Client: Which surface of my target, a DUF192 domain-containing protein from the Terrabacteria group, does this 82-residue minibinder cover?

Target: MKEYYLLLGNKKIKIKKASKFLQRLIGLIGKKEFNYGLLFNNCNSIHTFFMRTEIDIIAFDNDNKIIYFKSKVPKNKILKIKNNLKDTSIIELPSNTIKNLNIGDKLTFKSK

Starting binder: GLRRLYRRLERLGRELQELSGMRSPAEWYSLEDQAAAAKEALVREIEVDTPDDSPEEREKVRREVAIIREMGRVIIEIVAAQ

Co-folded model of the target and the binder:
Amino acid sequence: MKEYYLLLGNKKIKIKKASKFLQRLIGLIGKKEFNYGLLFNNCNSIHTFFMRTEIDIIAFDNDNKIIYFKSKVPKNKILKIKNNLKDTSIIELPSNTIKNLNIGDKLTFKSK
Amino acid sequence: GLRRLYRRLERLGRELQELSGMRSPAEWYSLEDQAAAAKEALVREIEVDTPDDSPEEREKVRREVAIIREMGRVIIEIVAAQ
């Protein structure tokens, strides 16, 4: 799995591209506490039905510009972003990761 | 058997992907944790936050909710069968 770092202010947050469904089945051991975000390309909707905690989300376009963000998205929710599917990506992050974001800000990713 | 349950879960996930491309960070959690979360969630209404108020979107959401709830039931069954 390819790994990236998202730069948020003075912080770097490890980002992993979300696995295919089959990879989820193979990796059955999960953690209640996690320190990385999940990146979904070509995605403009999420659900938190199977979640144990709240999460933060950032949605961005193909120019890496923030088009939507929300902190502390509760469990048991469907959330949809108003933007074209092919031009939308979503990062799901541990709760309380988002600080001082603005719509239109450009996200910076740093590959390893 | 257990193979049938995994196949059903995979098919439901594909149906959800084809319908809307909806995703979840469920991979952060084991199937056992997902089953526990599903047991709690199945007795409650799912909150829906969508910018589209059309009848077409309402029907699509109804189908999404149905698929997600069935995935939850299958996950619970998989974990119970171990």
């Amino acid at each position: 799995m390819k790994e990236y770092y998202l730069l948020l202010g003075n912080k770097k947050i490890k980002i992993k591209k979300a696995s295919k469904f089959l990879q989820r089945l193979i990796g059955l051991i999960g953690k209640k506490e996690f320190n990385y975000g999940l990146l979904f390309n070509n995605c403009n909707s999420i659900h938190t039905f199977f979640m144990r905690t709240e999460i933060d989300i950032i949605a961005f376009d193909n120019d890496n510009k923030i088009i939507y963000f929300k902190s502390k998205v509760p469990k048991n929710k469907i959330l949809k972003i108003k933007n074209n599917l092919k031009d939308t990506s979503i990062i799901e992050l541990p709760s309380n990761t988002i600080k001082n974001l603005n719509i239109g800000d450009k996200l910076t990713f740093k590959s390893k | 058997g257990l193979r049938r349950l995994y196949r059903r879960l995979e098919r439901l996930g594909r149906e959800l992907q084809e319908l809307s491309g909806m995703r979840s960070p469920a991979e952060w959690y084991s199937l056992e944790d997902q089953a526990a979360a599903a047991k709690e969630a199945l007795v409650r209404e799912i909150e829906v936050d969508t910018p589209d108020d059309s009848p077409e979107e309402r029907e699509k959401v109804r189908r999404e909710v149905a698929i997600i709830r069935e995935m939850g039931r299958v996950i619970i069954e998989i974990v119970a069968a171990q």

Consultant: A binder loop lies across target Phe40, His47 and Met51, helices cover target Phe49 and Phe50, and a strand pairs with the target's lysine-rich edge, Asn76 to Lys80. Every structure and outcome here is predicted, and none is measured.

Client: In that loop, Met22 touches target Ser45, Ile46, His47 and Ile78, and Pro25 touches target Met51 and Glu92. Is M22P/P25Y an improvement?

Consultant: No, it's a predicted step backward. Tyr25 reaches target His47 and Phe50, but Pro22 makes no lasting contact, and binder Arg23 loses its backbone hydrogen bonds. Proline may distort the loop, though either mutation could be responsible.

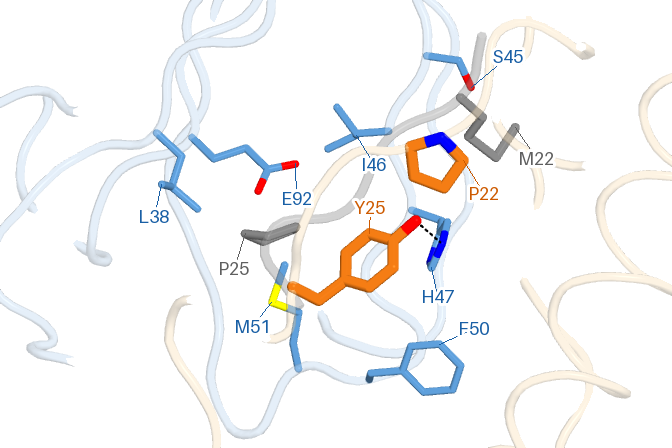
M22P/P25Y near target His47 and Met51, with old side chains gray, new ones orange and target residues blue. Each close-up shows one of several predicted models, with close polar atoms joined by dashes; a bond that most other predictions lack is treated as absent in the text.

Client: Loop Glu27 contacts target Ser19, Arg24 and Leu38, while strand Asp49 salt-bridges target Lys77. Does E27F/D49E outperform the running best?

Consultant: It does in the prediction, and both mutations carry forward. Phe27 rests against target Arg24 and Leu25. Glu49 adds a salt bridge to target Lys70 and a hydrogen bond to target Tyr68. Its longer reach plausibly helps, but the contributions aren't separated.

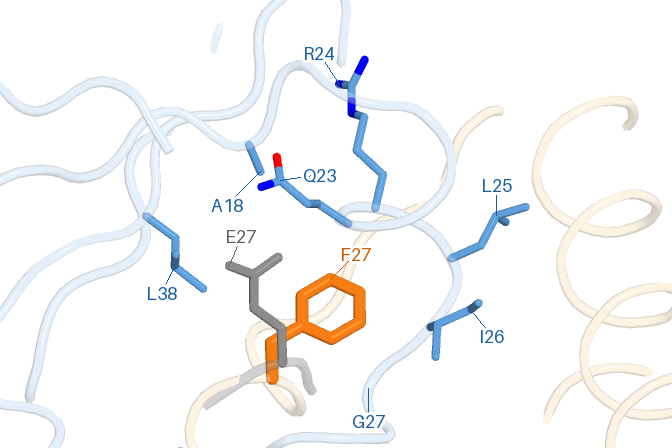
E27F beside target Arg24 and Leu25.

Client: In the third helix, Glu64 salt-bridges target Lys80, and Ile68 contacts target His47, Phe49 and Ile78. Briefly, what does E64Q/I68G bring?

Consultant: A steep predicted decline. Gln64 still hydrogen-bonds to the lysine, but Gly68 only grazes the target, and other binder residues lose target Phe49. A cavity and a missing charge pair are likely costs.

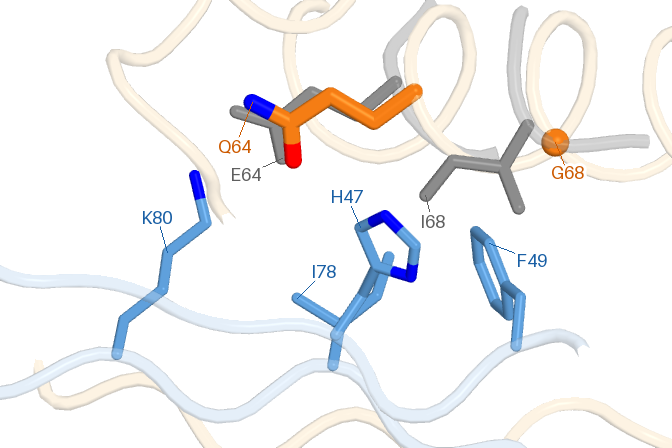
E64Q/I68G with target His47, Phe49, Ile78 and Lys80.

Client: Asp33, in the second helix, salt-bridges target Arg52. What consequence does D33E have?

Consultant: Essentially none for predicted binding, so Asp33 stays. Glu33 keeps the bridge and adds packing, suggesting either acid serves.

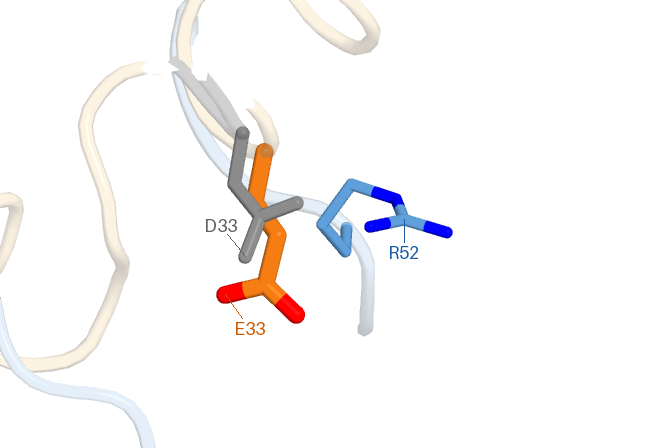
D33E beside target Arg52.

Client: I'm planning Y29Q/I68F. Loop Tyr29 touches target Phe34 and Met51 and hydrogen-bonds to target Arg52 and Thr53; Ile68 meets target Phe49. What happens?

Consultant: Predicted binding falls sharply. This candidate has no reliable placement, so its contacts can't explain why. Losing one ring and crowding in another are both possible causes.

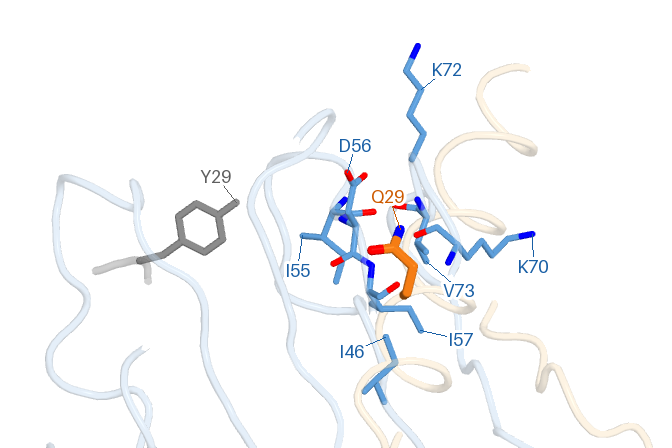
Y29Q overlaid on the earlier pose, with target Ile46, Ile55 and Asp56.

Client: Would I regret ordering I68T, changing just that isoleucine against target His47, Phe49 and Ile78?

Consultant: Probably; modelled binding gets worse. Thr68 keeps the histidine and phenylalanine but loses target Ile78. It seems too small and polar for this patch.

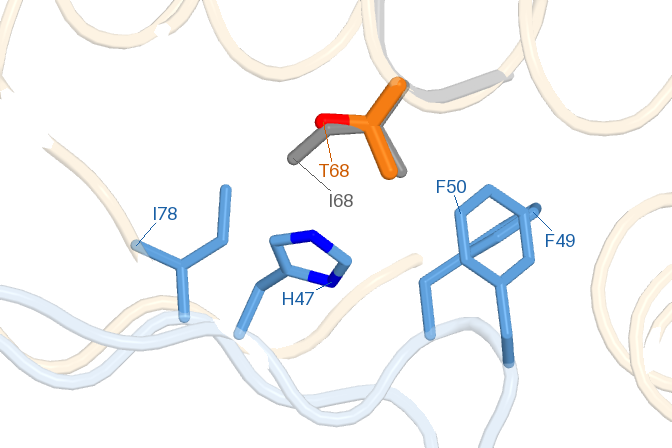
I68T among target His47, Phe49, Phe50 and Ile78.

Client: Strand Val48 sits against target Ile78. Does V48L improve on the running best?

Consultant: No, the prediction is a step backward. Leu48 keeps that contact, but nearby binder Glu45 and Ile46 lose target Asn76. Valine's beta-branched shape may hold the strand better.

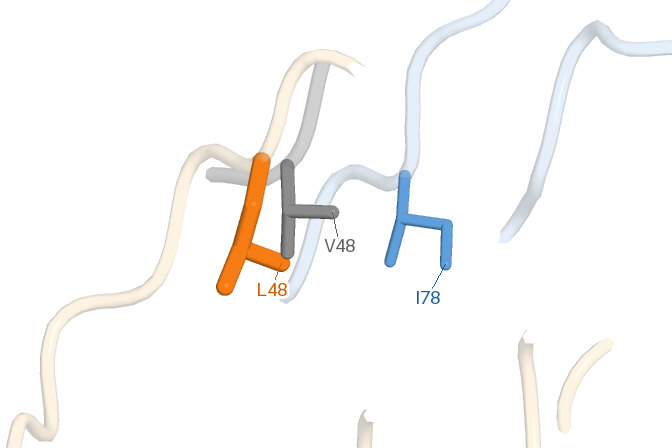
V48L beside target Ile78.

Client: Loop Ala26 touches target Phe50, and Glu49 bonds with target Tyr68, Lys70 and Lys77. Does A26I/E49V outperform the running best?

Consultant: No, it's predicted to underperform. Ile26 adds target Phe21 and Leu25, while the loop's bonds to the backbone of target His47 disappear. Val49 keeps strand pairing without glutamate's polar links. Either loss could matter.

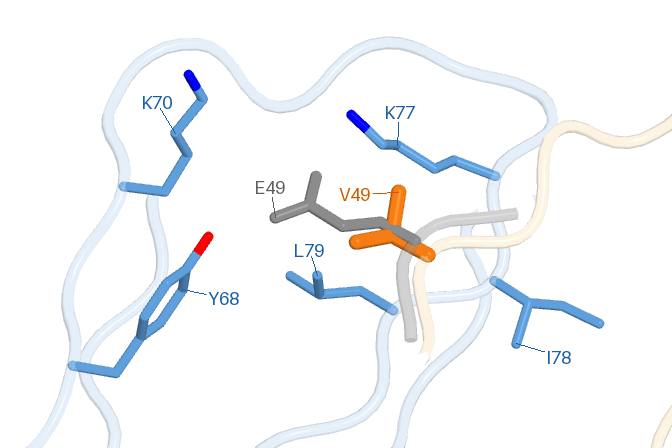
E49V near target Tyr68, Lys70 and Lys77.

Client: E49L/P51Q replaces that same glutamate and a loop proline touching target Lys80 and Lys82. Your short verdict?

Consultant: A large computed decline, with no dependable pose to interpret. Losing both the acid and proline's rigidity might loosen this edge.

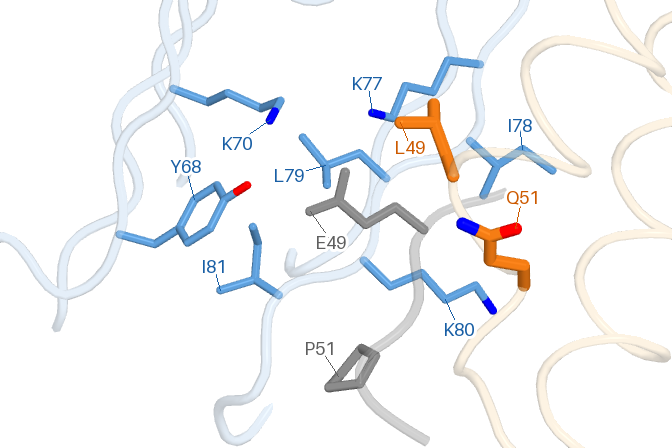
E49L/P51Q overlaid on the earlier pose, near target Lys70, Lys77 and Lys80.

Client: Loop Arg23 touches target Arg24, Phe40 and Cys43, while Ser30 brushes target Gly30. What follows from R23M/S30I?

Consultant: Predicted binding becomes much weaker. Met23 retains target Phe40, Cys43 and its backbone bonds. Ile30 engages target Lys31 and Lys32, but binder Trp28 loses target Met51 and Ile55. The loop may be pulled aside by either mutation.

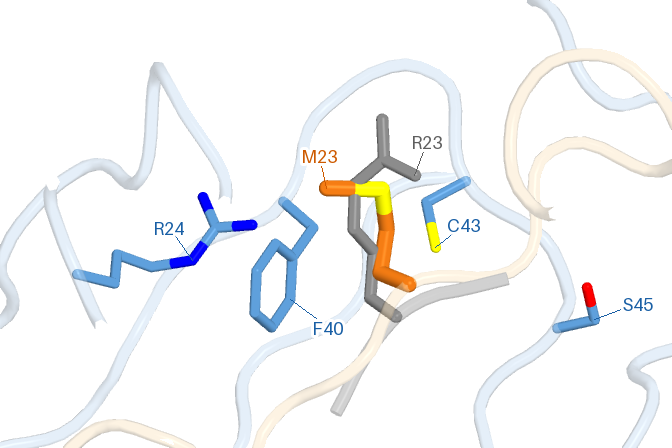
R23M with target Arg24, Phe40 and Cys43.

Client: Arg14, in the first helix, skims target Phe21, and Glu49 pairs with the target lysines. What if I introduce R14H/E49A?

Consultant: Expected binding decreases. His14 remains peripheral, while Ala49 keeps only backbone bonds, making the missing glutamate the likelier cause.

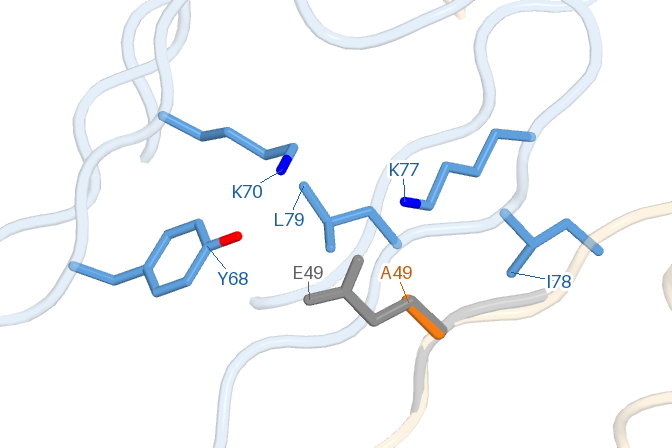
E49A near target Tyr68, Lys70 and Lys77.

Client: Ala41, in the second helix, touches target Phe49. Would I regret A41L?

Consultant: Probably; predicted binding worsens. Leu41 still meets that ring, but binder Pro25 loses target Glu92 and binder Ala26 loses target Phe50. The hydrophobic bulk may shift how the binder sits.

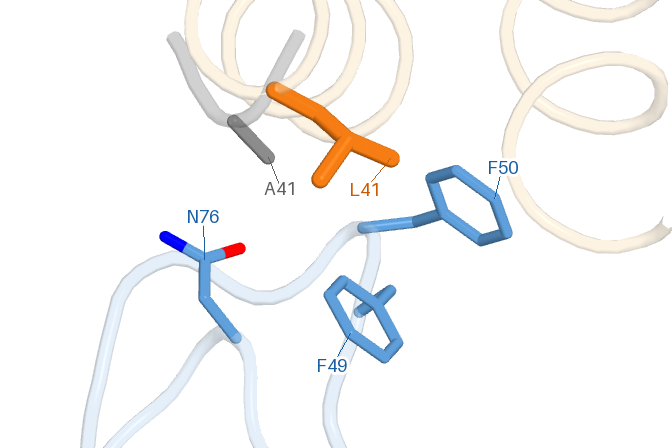
A41L beside target Phe49, Phe50 and Asn76.

Client: Tyr29 spans target Phe34 and Met51 through Thr53; third-helix Gly72 scarcely reaches target Phe49 and Phe50. Is Y29H/G72I an improvement?

Consultant: No, it's a big predicted setback. His29 loses target Phe34 and Thr53. Ile72 meets target Phe50, but binder Ala26 loses it. A smaller ring and a crowded helix may both contribute.

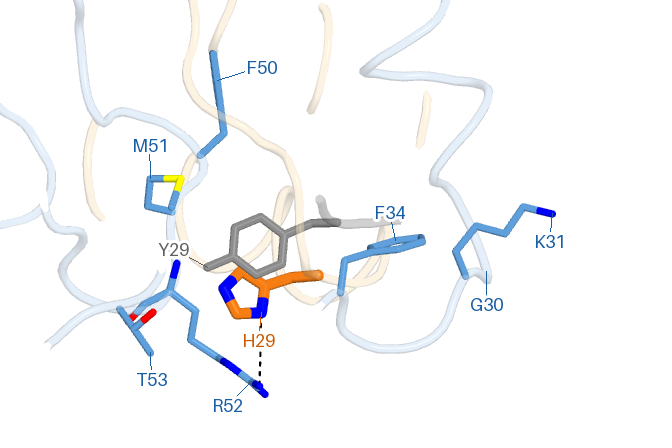
Y29H with target Phe34, Met51, Arg52 and Thr53.

Client: Glu49 bonds with target Tyr68, Lys70 and Lys77, and third-helix Lys60 sits near the like-charged target Lys80. Does E49M/K60Y beat the running best?

Consultant: No, this candidate underperforms in the prediction. Tyr60 finds no stable partner. Met49 lies against the lysines but loses the polar links and a backbone bond to target Lys80, probably outweighing any relief from repulsion.

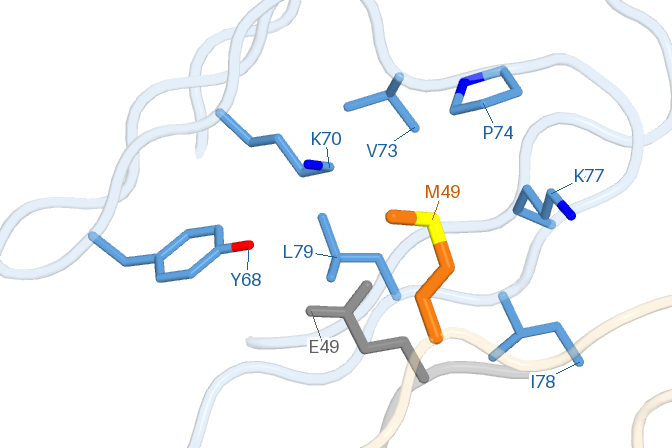
E49M near target Lys70, Pro74 and Lys77.

Client: Loop Trp28 contacts a patch including target Phe34, Tyr36, Leu38 and Glu92, and Ala41 touches target Phe49. W28R/A41N?

Consultant: Improvement, as modelled, and both carry forward. Arg28 salt-bridges target Glu92 and hydrogen-bonds to the backbone of target Tyr36. Asn41 bonds to the backbone of target Phe49, which leucine's side chain cannot do. Either polar match could explain the gain.

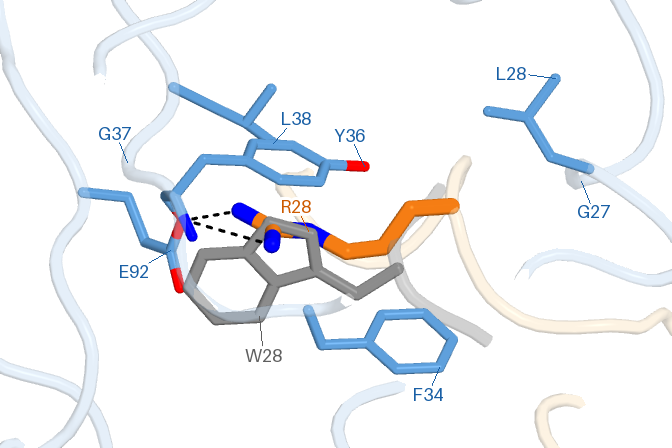
W28R among target Phe34, Tyr36, Leu38 and Glu92.

Client: Binder Arg23 still rests on target Phe40 and Cys43. What does R23I do?

Consultant: Predicted binding becomes stronger, and the mutation is kept. Ile23 preserves those contacts and the backbone bonds, adding target Ile46. A compact, branched hydrophobe seems to suit this spot; methionine's effect is unclear because it comes paired with S30I.

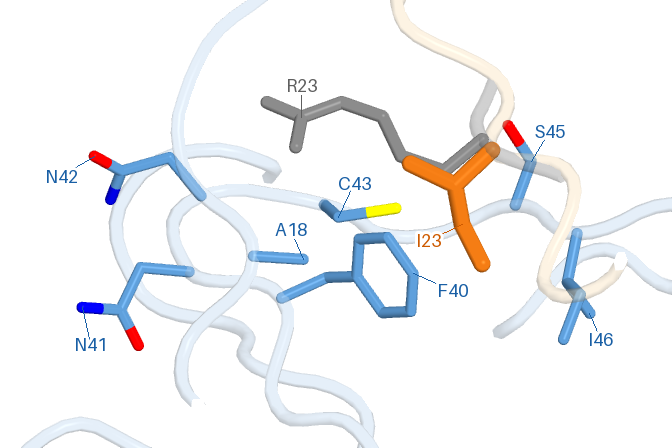
R23I beside target Phe40, Cys43 and Ile46.

Client: Which candidate is best overall?

Consultant: R23I/E27F/W28R/A41N/D49E, predicted to bind far better than the start, with a confidently modelled interface.

Its sequence: GLRRLYRRLERLGRELQELSGMISPAFRYSLEDQAAAAKENLVREIEVETPDDSPEEREKVRREVAIIREMGRVIIEIVAAQ

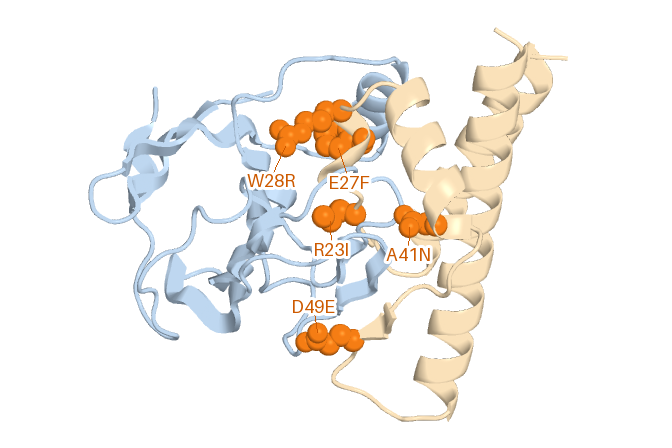
The final complex, with the target pale blue, the binder pale orange and changed side chains as orange spheres.

Client: What does this target want from a binder?

Consultant: The predictions favor backbone pairing from binder residue 23 to target Ser45 and His47, and from the binder strand to target Asn76, Ile78 and Lys80. That strand does best with Val48 and with Glu49 facing the target's lysines. Hydrophobic binder Met22, Ile23 and Ile68 supply packing, alongside aromatic Phe27 and Tyr29. Binder Arg28 and Asn41, favored as a pair, add polar bonds, while position 33 accepts either acid.

The predictions argue against shrinking binder Ile68 or putting leucine at 41 or 48. Candidates that lose Met22, Tyr29 or the acid at 49 also fare worse, though each carries another mutation that may share the blame.